# Fitting a nanobody to a bacterial DUF6891 protein

A phenylalanine sits in a loop of our target, a bacterial DUF6891 domain-containing protein. Its oily ring keeps mixed company: a histidine and an arginine share the loop, while nearby helices carry acidic side chains.

The target sequence: MSLSVDTLGEIRALVRGGFDERDDIIEILCEEMYEPGELDEQAVEQAVDAAFSELEREKRQWPAVTDCDRLEQAFLALNKRGVIALHNAGYTQDDGYADVQEVFSEHPEQDSVSGYCFYHGQDLECVVSGGGLYLAFGPMDPVHEETEGPVVGTLIVEELTKAGLDVQWDGTFAHRIFIPDMDWQRR

The starting binder, a 126-residue nanobody: AVQLQASGGGFVQPGGSLRLSCAASGFTDSNYEIGWFRQAPGKEREFVSAIDWSNGYTYYADSVKGRFTISRDNSKNTVYLQMNSLRAEDTATYYCARKDLNANGRAGGPGAYDVWGQGTQVTVSS

Modelled complex:
């Protein structure tokens, strides 16, 4: 039984996102995203394997340094500067805030943390499909979002720009930081 | 001003189908997402489905995947939610809402959406 176009698109997005392994993707589709038994599991396995094979062929043509490598470098630098920077934090923006709070609660030096940024699973789906990457950000204390948010945002834009990413941001807390021409090539 | 009008609700038997419509007006760009939410009596509002207007990418809550399809008609500035294989647990007031994709701040779920349509009632009854 053939899979729908929508399901094939979901498989492609999960494979290309670069956060899940083959068996995890099959489990996500067959047991979480859909009810058990709803999808033809053999068809899912075949489509996942085909998507990974296509991706492996494309990887041979990727540049030595990808935009995902630049994002990783920026996020590493941000964490060293007291900005909690999380990849693929939850599925929704609300989930991302929860993930930030969890990381903060376990952080060994909470006094050194001035802010956060993240993209979540919906943002990941957007950038994988060519729509650019949105980063949510802010200070740890939401009371200070308007006054401290722009300071945190400036640090984030600085590190993203240093890493070689093209960044759009209006300088205010009201709007997210945006990377419009990002090639999502995550190894 | 940005406005949303939701319609298409009604009574349907289990296994039946309905199509909801969300007509949008007053938009000045395409950098937004239109989402459907639902709220059953005594429960919190929950995400159902969304579509990114700029690139057409779609999102679904796990509980509706494979049964519901979201789509858009650019010529009518309208988003549709096709609901198939309806179940009693789908009974709720359905709302459409807009999320500005540039918006920042503590948001996720319904709090991230800044414009809401009036609800339309869907009742699935045996």
């Amino acid at each position: 039984m053939s899979l729908s176009v929508d399901t094939l698109g979901e498989i492609r997005a999960l494979v290309r996102g670069g956060f899940d392994e083959r068996d995890d993707i099959i489990e996500i589709l067959c047991e979480e995203m859909y009810e058990p038994g709803e999808l033809d599991e053999q068809a899912v396995e075949q489509a996942v394997d085909a998507a990974f094979s296509e991706l492996e062929r494309e990887k041979r043509q990727w540049p030595a340094v990808t935009d995902c490598d630049r994002l990783e470098q920026a996020f590493l630098a941000l964490n060293k500067r007291g900005v909690i920077a999380l990849h693929n934090a939850g599925y929704t923006q609300d989930d991302g805030y929860a993930d930030v709070q969890e990381v903060f609660s376990e952080h060994p030096e909470q006094d050194s943390v001035s802010g956060y940024c993240f993209y979540h699973g919906q943002d990941l789906e957007c950038v994988v499909s060519g729509g650019g990457l949105y980063l949510a950000f802010g200070p740890m204390d939401p009371v200070h979002e308007e006054t401290e948010g722009p300071v945190v945002g400036t640090l984030i834009v600085e590190e993203l720009t240093k890493a070689g990413l093209d960044v759009q941001w209006d300088g205010t807390f009201a709007h997210r930081i945006f990377i419009p021409d990002m090639d999502w090539q995550r190894r | 001003a940005v406005q949303l009008q939701a319609s298409g609700g009604g009574f349907v038997q289990p296994g039946g189908s309905l199509r909801l419509s969300c007509a949008a007006s007053g938009f000045t760009d395409s950098n937004y997402e239109i989402g459907w939410f639902r709220q059953a009596p005594g429960k919190e509002r929950e995400f159902v489905s969304a579509i990114d207007w700029s690139n057409g990418y779609t999102y679904y809550a796990d509980s509706v995947k494979g049964r519901f399809t979201i789509s858009r008609d650019n010529s009518k500035n309208t988003v549709y939610l096709q609901m198939n294989s309806l179940r009693a647990e789908d009974t709720a007031t359905y709302y459409c809402a807009r999320k500005d994709l540039n918006a920042n701040g503590r948001a996720g779920g319904p709090g991230a959406y800044d414009v809401w349509g009036q609800g339309t009632q869907v009742t699935v009854s045996s």

Every structure and binding outcome here comes from computation, and none has been measured. Numbering runs sequentially along each chain, with no antibody scheme applied. Each step makes one or more swaps in the incumbent, the best binder so far.

## Step 1: N55Q

Applied to this binder, N55Q is predicted to be neutral for binding. The swap lengthens a CDR2 amide side chain by one carbon, but neither version settles convincingly on the target. The starting design stays.

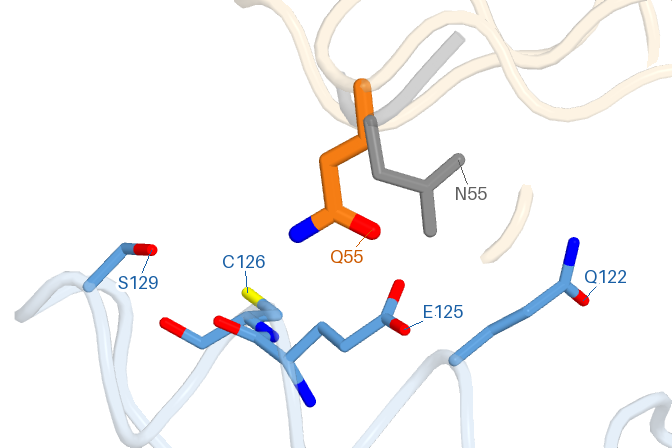
N55Q near target Q122, E125, C126 and S129, with the old binder laid onto the new pose; close-ups show old side chains gray, new ones orange and target residues blue. Throughout, dashed lines are the polar contacts of just the one model drawn; only those that persist from model to model count as bonds in the text.

## Step 2: N31F/A107V/G109R

Following N31F/A107V/G109R, predicted binding is greatly enhanced, and this becomes the incumbent. The nanobody now has a credible pose. In CDR3, R109 forms salt bridges with target E145 and E146 and lies against F173, while V107 rests on target D94. F31, in CDR1, finds no lasting contact.

Arginine's long stem and positive tip seem well suited to a ring beside two acids, though the three swaps share the credit.

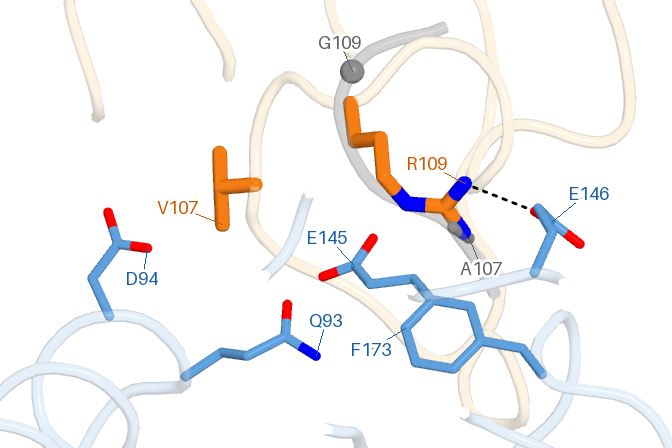
G109R and A107V with target Q93, D94, E145, E146 and F173, the old binder laid onto the new pose.

## Step 3: L101G/R109L

Benchmarked against the incumbent, L101G/R109L ranks lower for predicted binding. Leucine at 109 gives up both salt bridges and the ring contact. Earlier in CDR3, L101 had leaned on target Y134 and hydrogen bonded through its backbone to R176; glycine only grazes R176. Other backbone bonds shift too. The missing charge is a plausible cause, but neither swap is isolated.

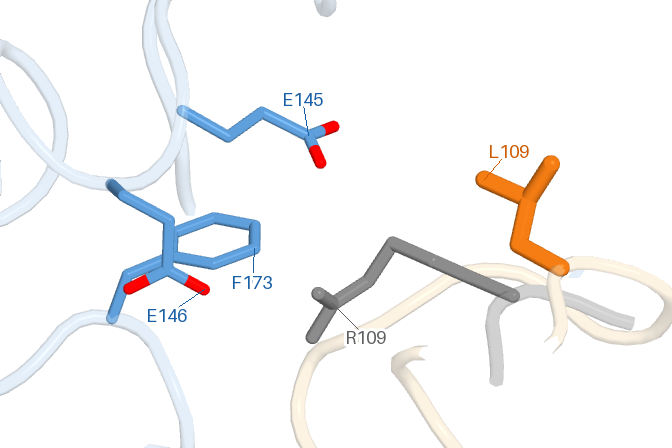
R109L beside target E145, E146 and F173.

## Step 4: L101G/V107A/R109G

L101G/V107A/R109G is strongly unfavorable for predicted binding. G101 keeps the backbone bond to target R176 but leaves Y134, A107 hardly reaches target D94, and G109 holds nothing. Since step 3 also carries L101G, the steeper fall points to the smaller side chains at 107, 109 or both.

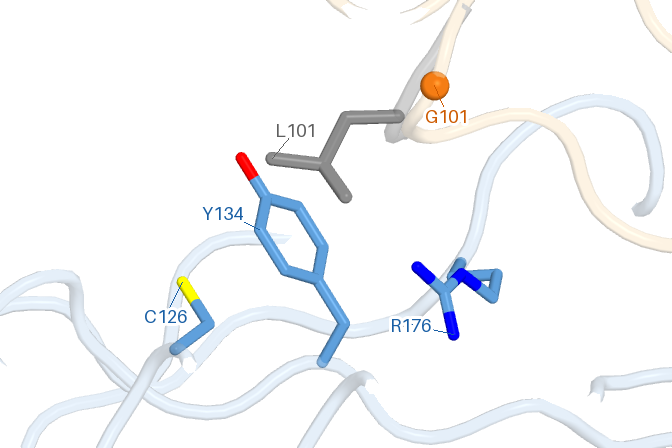
L101G with target C126, Y134 and R176.

## Step 5: K99Q/R106W

In this binder, K99Q/R106W is predicted to be detrimental. Glutamine at CDR3 position 99 drops the lysine's hydrogen bond to target Q93. W106 spreads across target Y97, P142 and E145 but lacks R106's backbone bond to Y97. Broader packing and new backbone bonds nearby may not repay the removal of two positive charges at an acidic site.

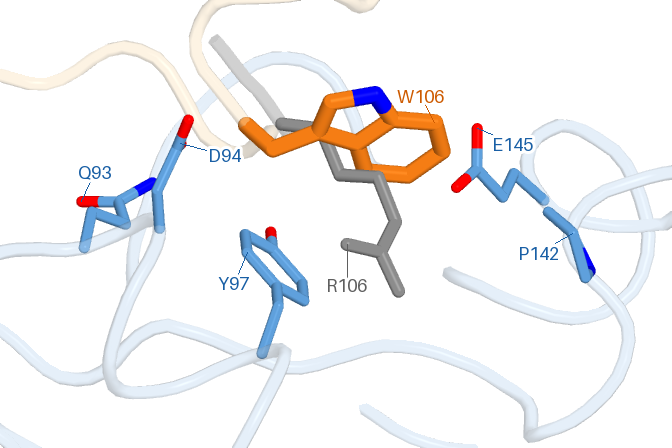
R106W among target Q93, D94, Y97, P142 and E145.

## Step 6: N102D/V107L/R109S

After N102D/V107L/R109S, modelled binding is reduced. D102 retains contact with target Y134 and R176 but loses H175, and L107 still meets target D94. S109 merely brushes target E145, with both salt bridges gone. Binder Y59 also leaves target D94, and R106 loses its backbone bond. Making CDR3 more negative probably works against it here.

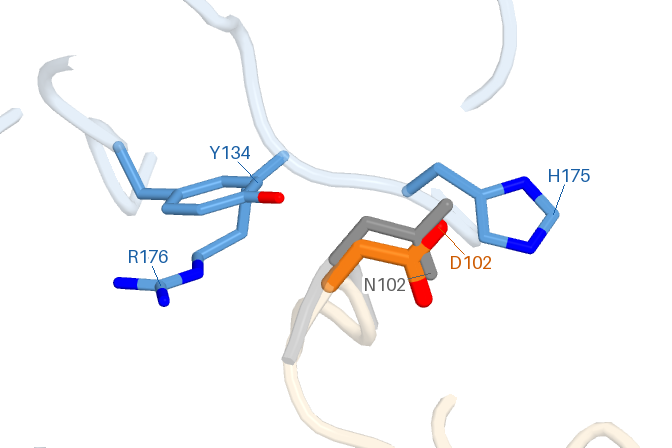
N102D with target Y134, H175 and R176.

## Step 7: L101G/R106W/R109G

Against the incumbent, L101G/R106W/R109G ranks far lower for predicted binding. The variant has no reliable placement, so its contacts cannot be read. It removes the arginine on target Y97 and the one bridging target E145 and E146, plausibly costing CDR3 two anchors at once.

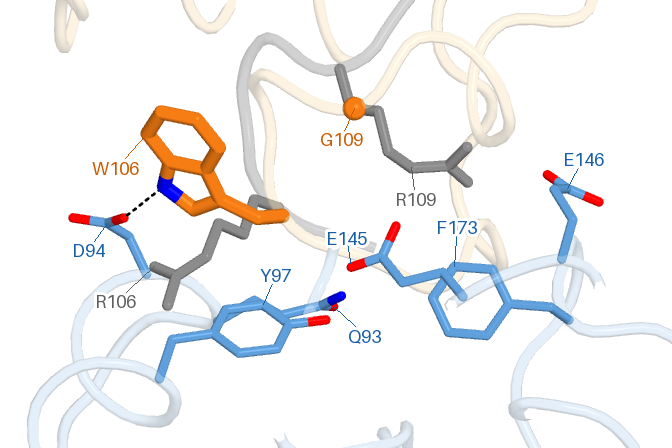
R106W and R109G with target Q93, D94, Y97, E145, E146 and F173.

## Step 8: R106T

R106T is strongly unfavorable for computed binding. Threonine still touches target Y97, but the backbone hydrogen bond to that residue disappears. This lone swap shows that position 106 matters in its own right. A short, branched, neutral side chain may alter the loop's shape as well as sacrificing arginine's reach and charge.

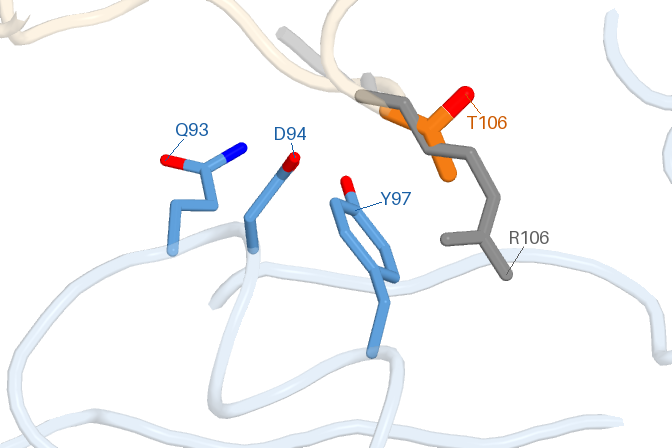
R106T beside target Q93, D94 and Y97.

## Step 9: Y57H/R106V/R109Y

Applied to the incumbent, Y57H/R106V/R109Y is predicted to be highly detrimental, and no trustworthy pose remains. Y57 in CDR2 had rested on target T92. Its replacement may contribute, but the likelier problem is losing both CDR3 arginines, as in step 7. Neither valine nor tyrosine can form a salt bridge.

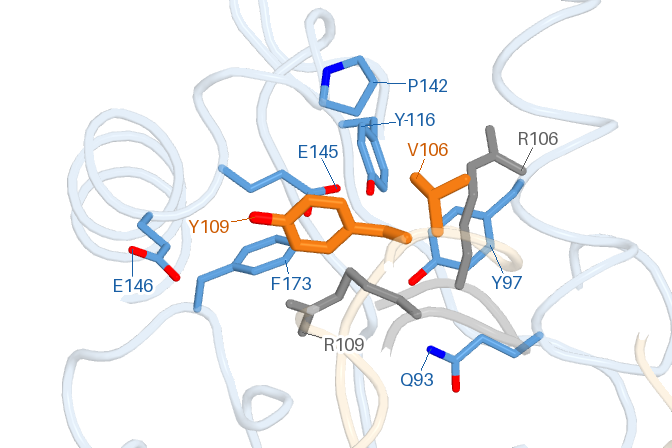
R106V and R109Y with target Q93, Y97, Y116, P142, E145, E146 and F173.

## Step 10: D52M/N104L

Following D52M/N104L, predicted binding is sharply reduced and the pose becomes uncertain. In the incumbent, D52 of CDR2 hydrogen bonds to target Q122. N104 of CDR3 nestles among target F137, F173, H175 and R176, bonding to the backbones of the first two while its own backbone pairs with A174.

Leucine is similar in size to asparagine, but its side chain cannot hydrogen bond. Either hydrophobic replacement could leave polar partners unsatisfied.

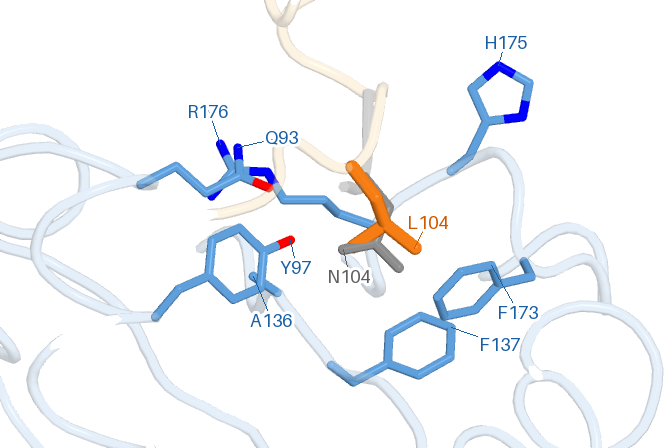
N104L amid target Q93, Y97, A136, F137, F173, H175 and R176.

## Step 11: A103D

Compared with the incumbent, A103D ranks far lower for predicted binding, with no dependable pose. This CDR3 alanine only skims target Q93, A174 and R176, so lost contacts hardly explain the result. Aspartate may be too large for the space, or its charge may be costly to bury.

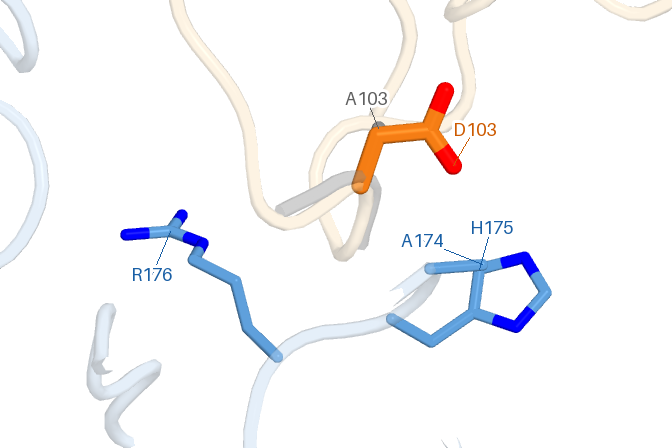
A103D next to target A174, H175 and R176.

## Step 12: Y59I/N102L/N104P

Y59I/N102L/N104P is very unfavorable for modelled binding, leaving no clear docking position. Y59 in CDR2 had contacted target D94, while N102 and N104 paired their backbones with target R176 and A174. Proline has neither a backbone NH nor a side-chain amide, which makes it a natural suspect, though all three swaps could contribute.

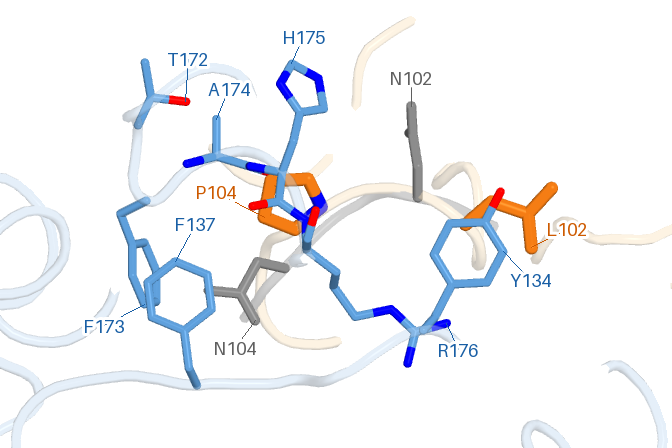
N104P and N102L laid onto the earlier pose, with target Y134, F137 and T172 through R176.

## Step 13: N102S

Applied to this binder, N102S is predicted to be beneficial, and it joins the incumbent. Serine keeps the packing against target Y134 and the backbone pairing with R176, while shedding contact with H175. The contacts at this position do not explain the gain. Perhaps a smaller side chain lets CDR3 sit more comfortably.

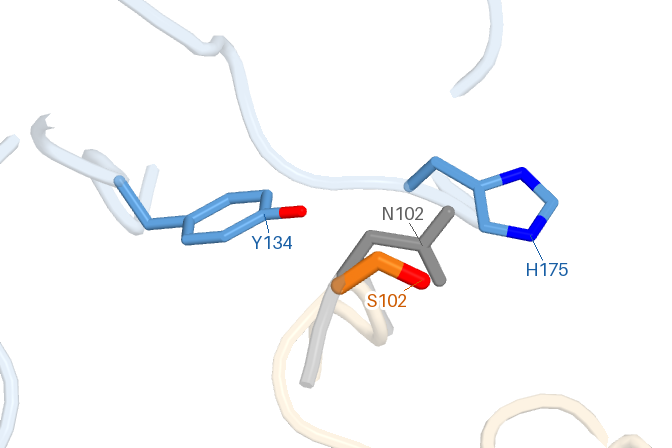
N102S with target Y134 and H175.

## Step 14: N104E

Following N104E, predicted binding is essentially unaltered, so the incumbent keeps asparagine. Glutamate occupies the same pocket, preserving hydrogen bonds to target F137 and A174, losing the one to F173, and adding bonds to Q93 and Y97. Elsewhere, binder F31 and L101 reach target E125 and C126, respectively. The cost of burying a charge may cancel these extra contacts.

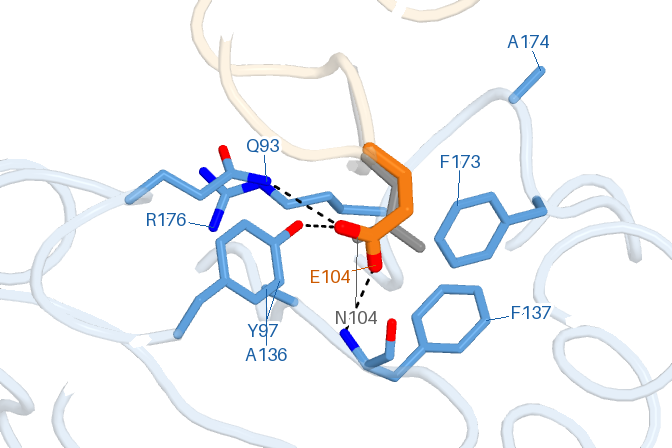
N104E among target Q93, Y97, A136, F137, F173, A174 and R176.

## Step 15: Y59R/R106Y

Benchmarked against the incumbent, Y59R/R106Y ranks far lower for predicted binding. In the current incumbent, R106 both lies on target Y97 and forms a salt bridge with E145. Tyrosine keeps only the packing.

In CDR2, R59 gives up target D94 and scarcely reaches T92, and S54 loses its hydrogen bond to target Q122. The damage may therefore come from both loops.

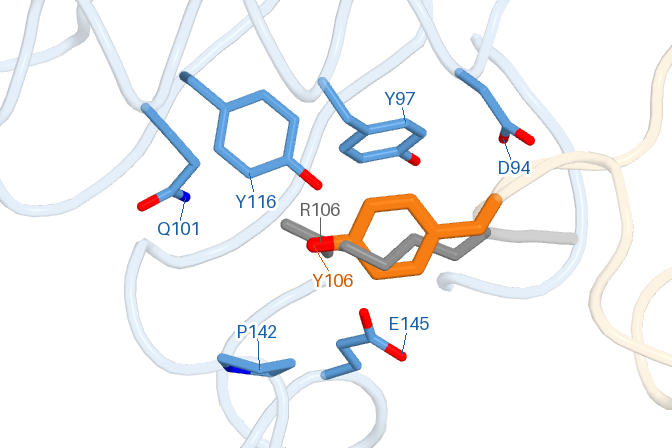
R106Y with target D94, Y97, Q101, Y116, P142 and E145.

## Step 16: N55L/L101V/S102T

N55L/L101V/S102T is neutral for predicted binding and is not kept. L55 turns glancing CDR2 contacts into packing against target Y91 and Q122. V101 and T102 each preserve contact with target Y134 and a backbone bond to R176. Modest side-chain changes seem tolerable where those bonds survive, although opposing effects could be cancelling.

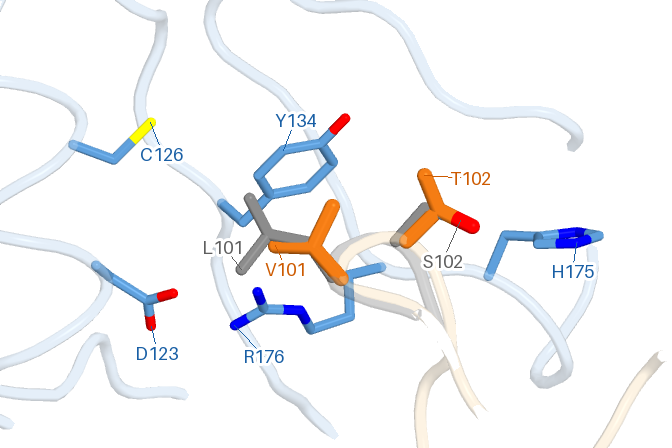
S102T and L101V near target D123, C126, Y134, H175 and R176.

## Step 17: A103Y

In this binder, A103Y is predicted to be highly detrimental. Y103 makes a backbone bond to target Q93, and binder F31 and N55 gain contacts. However, S54 lets go of target Q122, and Y59 of target D94. Such distant changes suggest that the bulky ring shifts the whole nanobody. Together with A103D, this argues for very little room at 103.

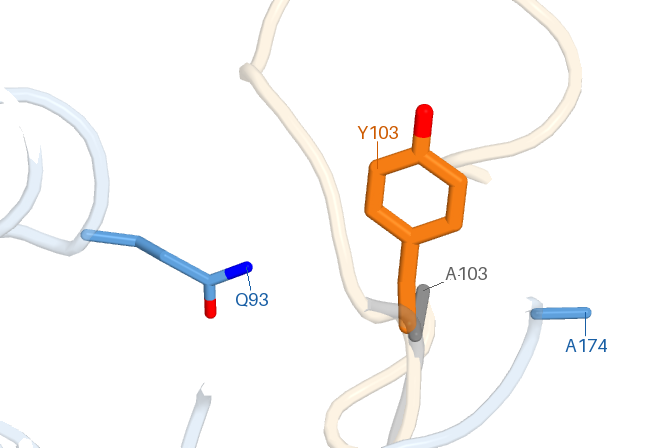
A103Y beside target Q93 and A174.

## Step 18: L101G/G108S

Following L101G/G108S, predicted binding is enhanced, and both swaps are kept. G101 loses the packing on target Y134 but retains its backbone bond to R176. Position 108 has no persistent target contact as either glycine or serine.

The contacts offer no explanation, though a change in CDR3 flexibility is possible. Notably, every earlier losing variant with L101G also lacks R109, a reminder that a swap can look bad because of its company.

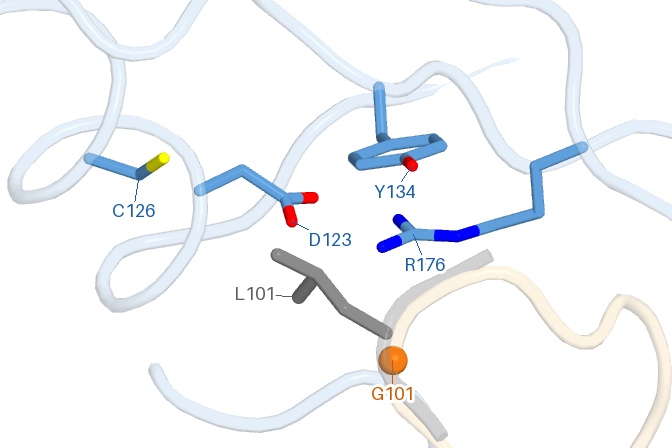
L101G near target D123, C126, Y134 and R176.

## What this target wants

The best design is the step 18 variant, carrying N31F/L101G/N102S/A107V/G108S/G109R. It ranks far above the start for predicted binding, and its modelled interface is moderately confident.

Its sequence: AVQLQASGGGFVQPGGSLRLSCAASGFTDSFYEIGWFRQAPGKEREFVSAIDWSNGYTYYADSVKGRFTISRDNSKNTVYLQMNSLRAEDTATYYCARKDGSANGRVSRPGAYDVWGQGTQVTVSS

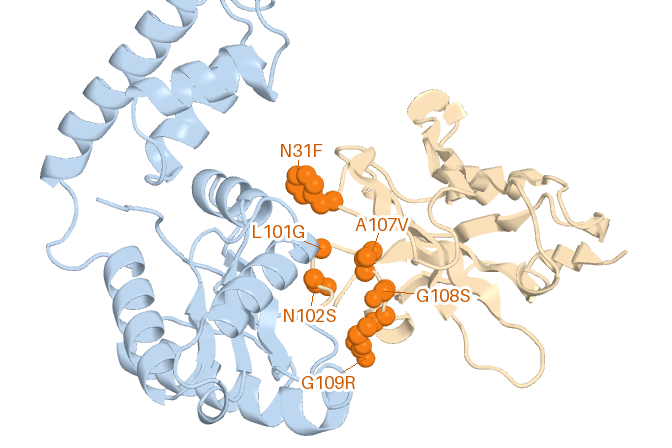
The final complex, with the target pale blue, the binder pale orange and side chains that differ from the start as orange spheres.

The predictions favor a CDR3 with two long, positive side chains. R109 pairs with target E145 and E146 beside F173, while R106 lies on target Y97 and reaches E145. Every variant that removes either one ranks lower, although only 106 is tested alone. Between them, V107 supplies compact packing and a backbone bond to target D94.

Earlier in the loop, they favor small residues whose backbones can meet the target: G101 and S102 at target R176, A103 at target Q93, and G105 at target Q93 and Y97. Position 104 appears to need a hydrogen-bonding side chain for the pocket by target F137 and F173, with asparagine and glutamate faring alike. CDR2 lends support through the small, polar S54 at target Q122 and the aromatic Y57 and Y59 around target T92 and D94.

The changes to avoid, on these predictions, are removing the arginines, putting bulk or negative charge at 103, and probably placing leucine or proline at 104. Extra contacts alone are a poor guide: the favored binder keeps its backbone hydrogen bonds and presents positive charge to the target's pair of glutamates.